User: The target is a 3D domain-containing protein from Paenibacillaceae.

Target sequence: MHPNWVVVPSFRDRVRKLENQSKKRPVRSSVQINRGNPSTTVLAAPDDERVIRTVSVMATGYTAGIESTGKNRNHPQYGITYSGVKVRRDKRTVSTIAADLRVFPIGTILYIPGYGYGVVADKGSAIKGKKIDLYFSTTKQVYKEWGKKKVEVQVVKRGRGKLTEAMLKELGQVMQVNKEVPVDVWESA

Starting minibinder sequence: MSPYERLDLLARRYIEAQKNGDEERAERLMRRIHRTIAYLKEHEGFNDDDEDAFYDKLHYYVRAI

In silico complex, binder last:
Amino acid sequence: MHPNWVVVPSFRDRVRKLENQSKKRPVRSSVQINRGNPSTTVLAAPDDERVIRTVSVMATGYTAGIESTGKNRNHPQYGITYSGVKVRRDKRTVSTIAADLRVFPIGTILYIPGYGYGVVADKGSAIKGKKIDLYFSTTKQVYKEWGKKKVEVQVVKRGRGKLTEAMLKELGQVMQVNKEVPVDVWESA
Amino acid sequence: MSPYERLDLLARRYIEAQKNGDEERAERLMRRIHRTIAYLKEHEGFNDDDEDAFYDKLHYYVRAI
Repeated sequence: MHPNWVVVPSFRDRVRKLENQSKKRPVRSSVQINRGNPSTTVLAAPDDERVIRTVSVMATGYTAGIESTGKNRNHPQYGITYSGVKVRRDKRTVSTIAADLRVFPIGTILYIPGYGYGVVADKGSAIKGKKIDLYFSTTKQVYKEWGKKKVEVQVVKRGRGKLTEAMLKELGQVMQVNKEVPVDVWESA
Repeated sequence: MSPYERLDLLARRYIEAQKNGDEERAERLMRRIHRTIAYLKEHEGFNDDDEDAFYDKLHYYVRAI
């Protein structure tokens, strides 16, 4: 084993490097349409050494719609979570979820088998204890993809009570390249 | 029993299974719900709006548990 041959850059360094690569890219000239490209790239579960703990939870789904939140599209807070970030479902990086913030603080990242990676961005009056609420775009998707069931979730990052759009952008950039949640996510250099 | 009546019955049984914590029964009932909706869409003029309304209503009751 060669522990000092390769220095792994910090999360902040990787974000900086990816942003610099974006600035150096030439302007793309055309869009190619390729039939047969896999659109179902599913991120792997975390390696065992990355799992802080495993928690059994009851998981249901919710949408931004009236049936889940009591808010329609005209509401000023439509699609805005308790943390202030917008809801999203993104199978290739991270989706926003709701939890009991005493169990899973804002910014906690979970791996949720059958759903993918979720970041705690929200809370709900009925979401207490070992319960989580998975965001979906529609109620049809809730029942086609999940329903309501118990699941063993793996904590890969403990939240510090804050989550911002910039934090989500940085995480998404690294996850798209590295295909994993980095161990030092959101740490200062 | 008509397919509409079957869908209504399956939805009621699904809510009951969820109230009782019977996850295996709830999963079996949901598969039957999906098949019944597929039949209604193919044979009875059940459209995407009807399907959305059904899941919206079902979800309202599931969340109330």

All structures and binding effects here come from computation, not measurement.

Assess whether changing the binder's histidine 34 to glutamine and histidine 59 to phenylalanine damages predicted binding.

Model: It does; predicted binding suffers badly. His34 lies against the target's Lys144. His59 touches the target's Thr139 and Tyr143, and hydrogen-bonds to Tyr143 and the Gly61 backbone. Phenylalanine keeps a ring but cannot make those bonds, which may matter, though the variant has no reliable placement to inspect.

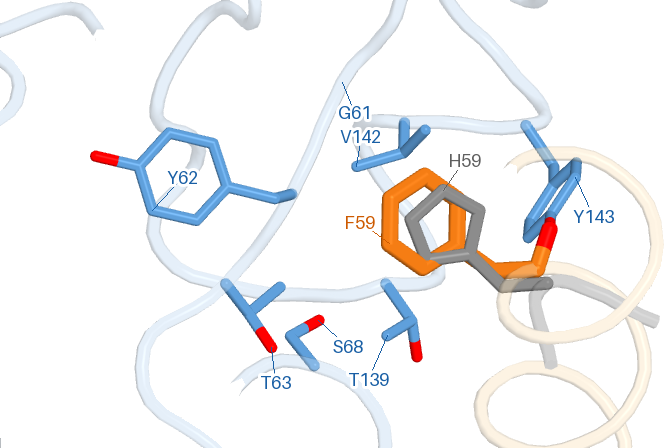
Histidine 59 to phenylalanine, with the old side chain gray, the new one orange, and target residues including Gly61, Thr139 and Tyr143 blue. Dashes in these pictures mark polar contacts in a single prediction; the text counts only contacts that most of the models share.

User: Which direction does predicted binding move with tyrosine 14 to serine and histidine 34 to glutamine?

Model: Sharply downward, with no dependable pose. Tyr14, on the binder's first helix, rests against the target's Tyr143. Serine is probably too small to replace that aromatic surface, but the His34 change could also be responsible.

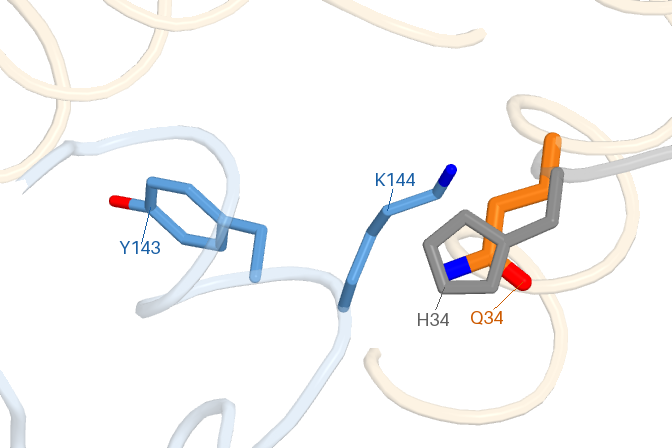
Histidine 34 to glutamine, beside the target's Tyr143 and Lys144.

User: Do tyrosine 55 to valine and valine 62 to leucine make a better or a worse binder?

Model: A much worse one, as predicted, and its position is uncertain. Both sit on the third helix, where Tyr55 covers the target's Thr139, Lys140 and Tyr143, and Val62 also meets Tyr143. Shrinking the first may leave a gap, while enlarging the second may crowd it.

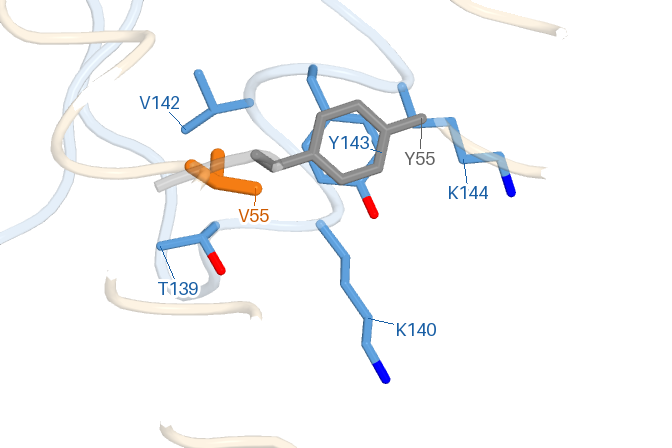
Tyrosine 55 to valine, with target residues including Thr139, Lys140 and Tyr143.

User: What happens to predicted affinity with glutamine 18 to alanine and glutamate 27 to alanine?

Model: It falls, and the pose becomes doubtful. Gln18 leans on the target's Lys148 and hydrogen-bonds to its backbone, while Glu27 only grazes the target's Lys149. Alanine's short side chain probably reaches neither.

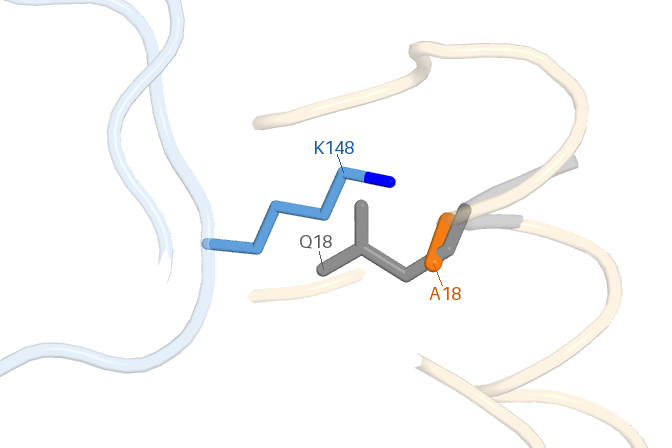
Glutamine 18 to alanine near the target's Lys148, with the variant overlaid on the earlier pose.

User: Assess whether histidine 34 to methionine and arginine 63 to glutamate damage predicted binding.

Model: They do, severely, leaving no trustworthy pose. Arg63 forms a salt bridge with the target's Asp133 and a hydrogen bond to its Gly61 backbone. Glutamate would face Asp133 with a like charge, a plausible cost, although the histidine beside the target's Lys144 is replaced too.

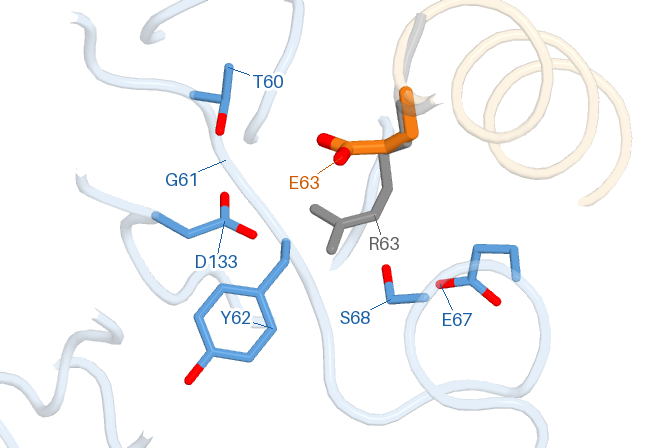
Arginine 63 to glutamate, with target residues including Gly61 and Asp133.

User: Which way does predicted binding go with glutamate 51 to aspartate and arginine 63 to glutamate?

Model: Steeply down, again without a settled pose. Glu51 makes a salt bridge with the target's Lys140, and aspartate keeps the charge but has less reach. A second loss involving Arg63 suggests its positive charge is useful, without isolating it.

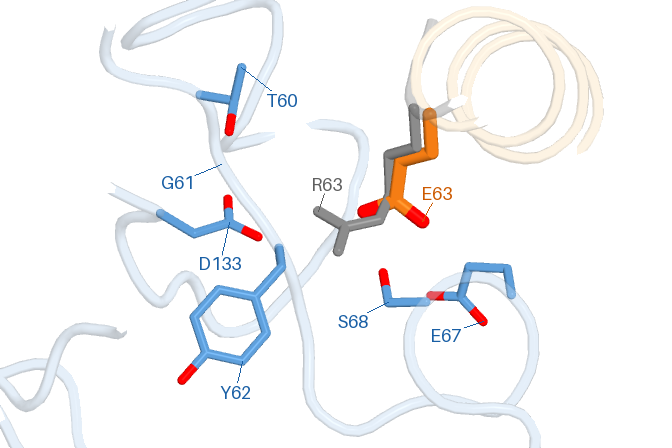
Arginine 63 to glutamate, near the target's Gly61, Glu67 and Asp133.

User: Is the binder better or worse with glutamine 18 to glutamate and glutamate 51 to arginine?

Model: Far worse in the prediction, which cannot place it reliably. Arg51 would turn attraction to the target's Lys140 into repulsion. Glu18 might seem suited to the target's Lys148, but it lacks the amide that lets glutamine donate a hydrogen bond to that backbone.

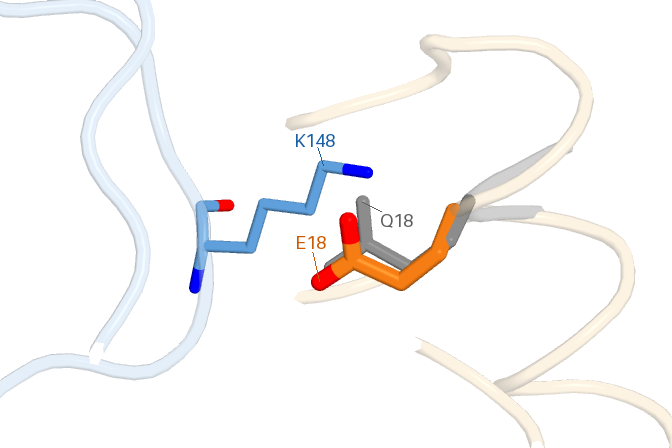
Glutamine 18 to glutamate near the target's Lys148, with the variant superimposed on the earlier pose.

User: How does predicted affinity respond to glutamine 18 to lysine and isoleucine 65 to valine?

Model: It drops heavily, and no clear pose emerges. Lys18 would bring a positive charge next to the target's Lys148. Ile65, at the binder's tip, only brushes that lysine, so repulsion at position 18 seems the likelier cause.

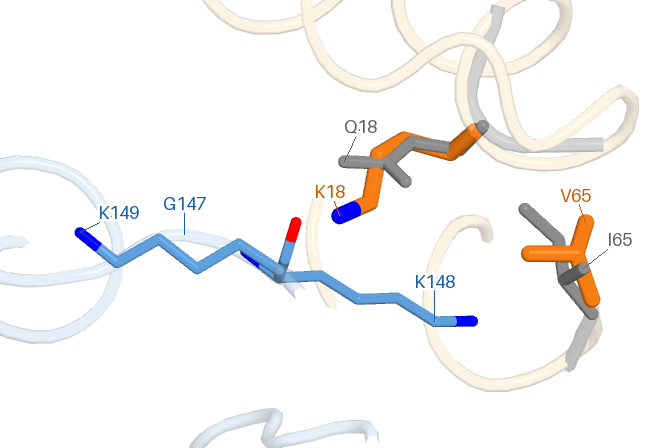
Glutamine 18 to lysine and isoleucine 65 to valine, overlaid on the earlier pose near the target's Gly147, Lys148 and Lys149.

User: Assess whether glutamate 23 to leucine and tyrosine 55 to phenylalanine harm predicted binding.

Model: They do; it weakens. Glu23 lies along the target's Lys149 and hydrogen-bonds to its Lys150 backbone, whereas Leu23 merely skims the target's Met58 and Lys148. Phe55 keeps tyrosine's neighbors, which points toward position 23. The binder also shifts: its Tyr61 gains contact and a backbone hydrogen bond with the target's Trp5, while His34 leaves the target's Lys144.

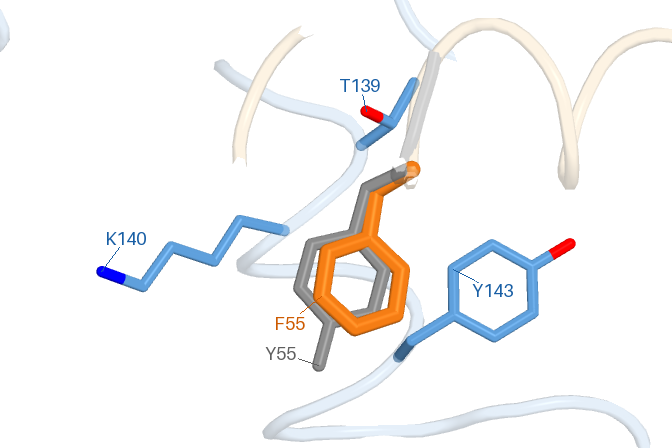
Tyrosine 55 to phenylalanine beside the target's Thr139, Lys140 and Tyr143, with the old binder overlaid on the new pose.

User: Where does predicted binding move with glutamate 51 to glutamine and aspartate 56 to asparagine?

Model: Far downward, with the pose unresolved. Asp56 hydrogen-bonds to the target's Thr139 but sits near its negatively charged Glu67. Asparagine should ease that repulsion, so the loss may come from neutralizing Glu51, the partner of the target's Lys140.

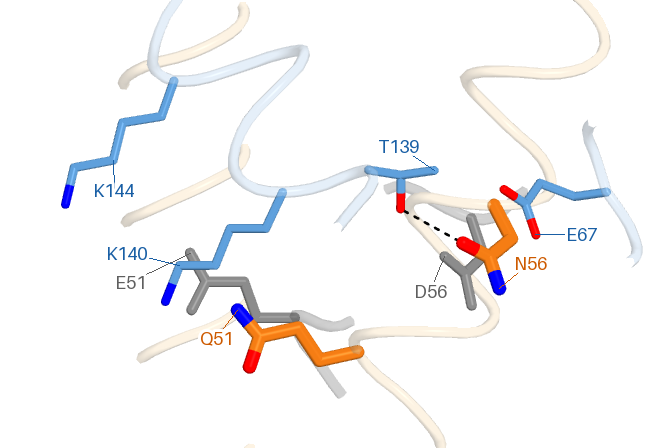
Aspartate 56 to asparagine and glutamate 51 to glutamine, with the target's Glu67, Thr139, Lys140 and Lys144.

User: Do aspartate 8 to glutamate and aspartate 50 to alanine give a better or a worse binder?

Model: A better one, by prediction, and it becomes the working design. Neither position touches the target consistently before or after, so contacts do not explain the gain. Both new residues generally favor helices more than aspartate does, which might steady the first and third helices.

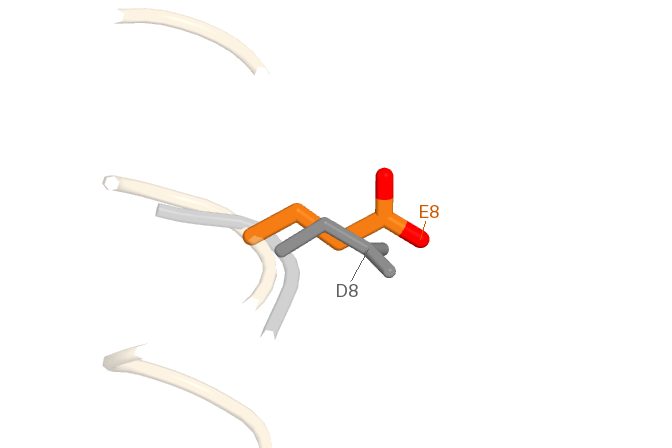
Aspartate 8 to glutamate, with no target residue close enough to draw.

User: What happens to predicted affinity with glutamine 18 to leucine and glutamate 51 to glutamine?

Model: It falls below the working design's. Leu18 rests on the target's Lys148 without glutamine's backbone hydrogen bond. Gln51 still touches the target's Lys140 but loses the salt bridge. Two polar interactions disappear together, so either could account for the decline.

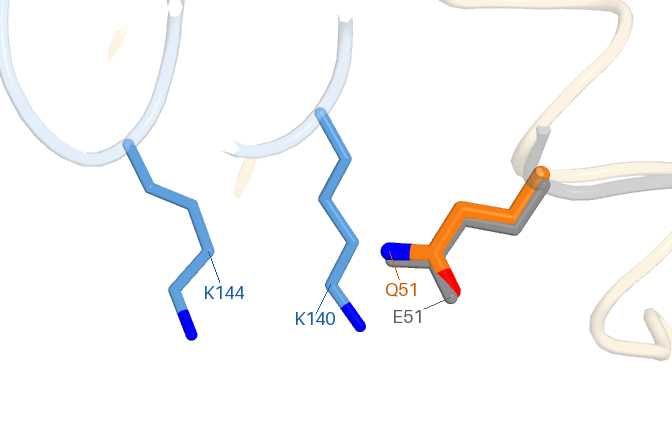
Glutamate 51 to glutamine, beside the target's Lys140 and Lys144.

User: Assess whether lysine 19 to methionine and aspartate 56 to leucine damage predicted binding.

Model: They don't; it improves, and both join the working design. Position 19 has no steady target contact either way. Leu56 gives up the hydrogen bonds to the target's Thr139 and settles against its Glu67. Replacing repulsion with nonpolar contact plausibly helps, though Met19 may contribute.

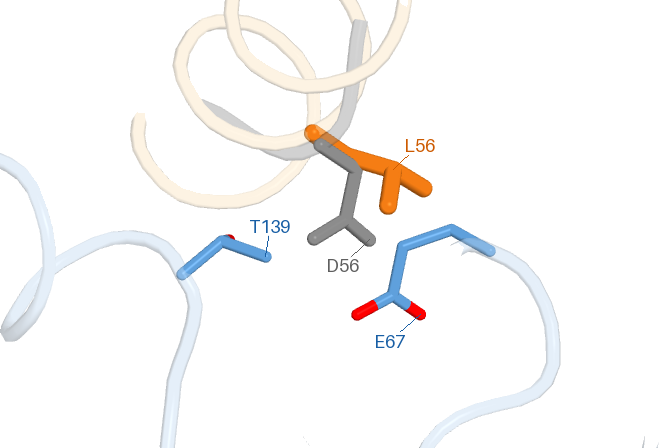
Aspartate 56 to leucine, with the target's Glu67 and Thr139.

User: Which direction does predicted binding take with histidine 59 to leucine and isoleucine 65 to aspartate?

Model: A long way down, with no credible pose. Like phenylalanine, leucine cannot reproduce His59's hydrogen bonds to the target's Gly61 and Tyr143, suggesting this site needs a polar side chain. Asp65 also replaces a faint contact with the target's Lys148, and its share is unknown.

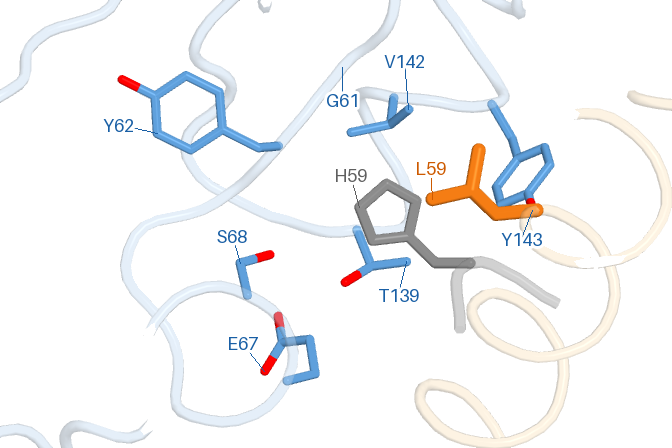
Histidine 59 to leucine, among target residues including Gly61, Thr139 and Tyr143.

User: Is the binder better or worse with glutamine 18 to glutamate and glutamate 23 to glycine?

Model: It is predicted to be much worse. Glu18 still touches the target's Lys148 but loses the backbone hydrogen bond, and Gly23 lets go of the target's Lys149 and Lys150. The binder's His34 and Val62 also lose contact with Lys144 and Lys148, respectively. Glycine may additionally loosen the second helix.

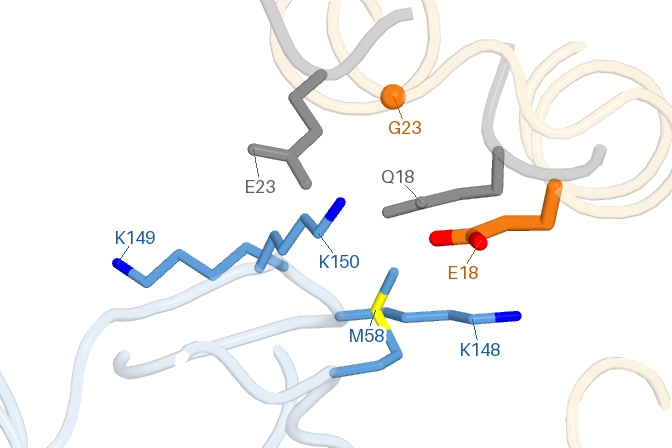
Glutamate 23 to glycine and glutamine 18 to glutamate, with the target's Met58, Lys148, Lys149 and Lys150.

User: What becomes of predicted affinity with histidine 34 to valine and glutamate 51 to glutamine?

Model: It plunges, and the placement is unreliable. In the working design, Glu51 pairs with both Lys140 and Lys144 of the target, and His34 also touches Lys144. Removing the charge and the ring together probably undermines the hold on this positive patch.

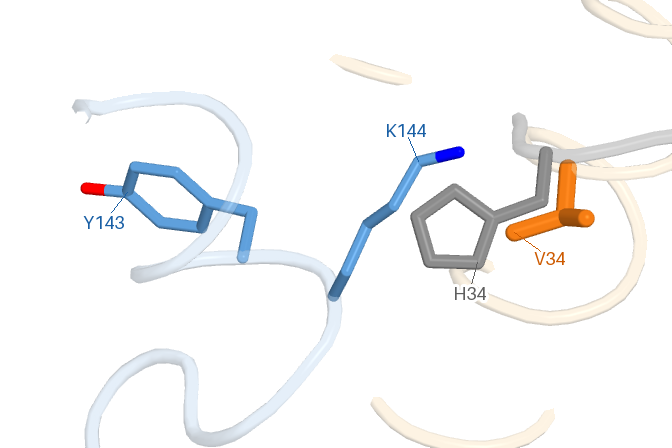
Histidine 34 to valine near the target's Tyr143 and Lys144, with the variant overlaid on the earlier pose.

User: Assess whether valine 62 to isoleucine and arginine 63 to histidine hurt predicted binding.

Model: They do; it declines. Ile62 retains valine's contacts with the target's Tyr143 and Lys148. His63, shorter than arginine and mostly uncharged, hardly reaches the target's Gly61 and Asp133. The lost hydrogen bond and salt bridge are the likelier explanation.

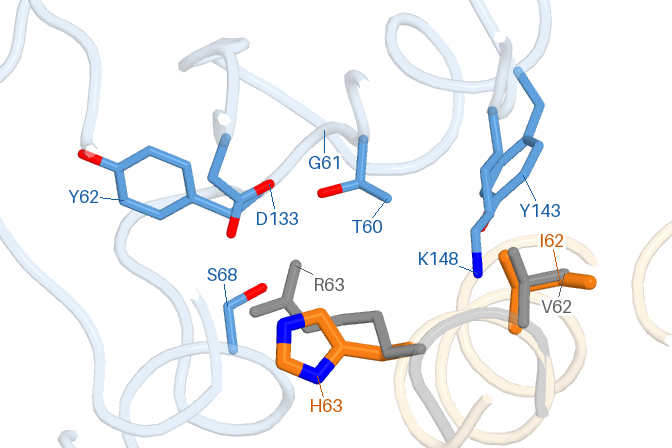
Arginine 63 to histidine and valine 62 to isoleucine, with target residues including Gly61, Asp133, Tyr143 and Lys148.

User: Which way does predicted binding move with glutamine 18 to leucine and lysine 57 to glutamate?

Model: Upward, and both enter the working design. Leu18 stays against the target's Lys148 without the hydrogen bond. Lys57 has no steady contact, but Glu57 meets the target's Trp5 and Phe11, hydrogen-bonds to the Phe11 backbone and forms a salt bridge with Arg14.

The pose shifts as well: the binder's Tyr4 reaches the target's Val15, Glu8 pairs with its Arg12, and His34 hydrogen-bonds to its Tyr143 backbone. Since Leu18 also appears in a losing pair, Glu57 looks the likelier source of the gain, though neither is tried alone.

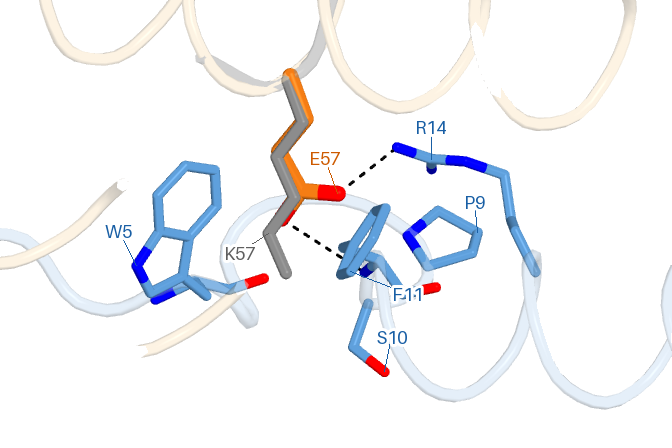
Lysine 57 to glutamate near the target's Trp5, Phe11 and Arg14, with the old binder overlaid on the new pose.

User: Which design is best overall?

Model: That last one, which is predicted to bind far better than the start and has a confidently modelled interface. It carries Glu8, Leu18, Met19, Ala50, Leu56 and Glu57.

Final sequence: MSPYERLELLARRYIEALMNGDEERAERLMRRIHRTIAYLKEHEGFNDDAEDAFYLELHYYVRAI

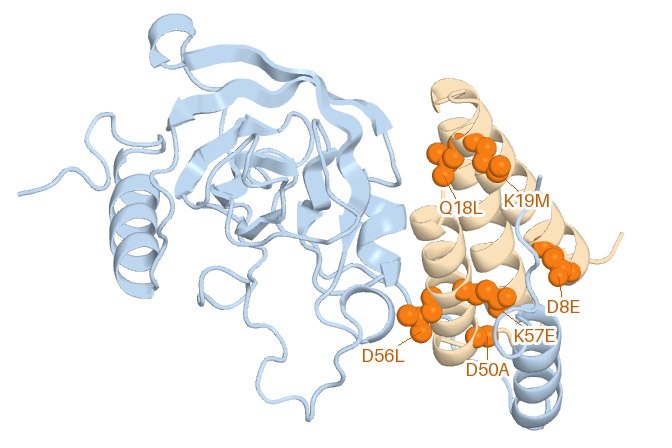
The final complex, with the target pale blue, the binder pale orange, and side chains that differ from the start as orange spheres.

User: What does this target want from a binder?

Model: The predictions favor surrounding the target's Tyr143 with aromatic and nonpolar side chains, here the binder's Tyr14, Met30, Tyr55, Leu58 and Val62. Alongside them, His59 supplies hydrogen bonds and His34 meets the target's Lys144.

Around that core, they favor complementary charges with enough reach: binder Glu51 for the target's Lys140, Arg63 for Asp133, Glu57 for Arg14 and Glu8 for Arg12. Binder Glu23 holds the target's Lys149 and Lys150, while leucine fits at 56 beside the target's Glu67 and is tolerated at 18 beside its Lys148. Toward the target's N-terminus, Trp5, Phe11 and Val15 offer further nonpolar surface to the binder's Tyr4, Leu7, Phe46, Phe54 and Tyr61.

They disfavor shrinking the aromatics at 14 and 55, replacing either interface histidine or Glu23, placing a charge at 18, and shortening, neutralizing or reversing the charged residues at 51 and 63. Because every change comes paired with another, these preferences for individual positions remain inferences.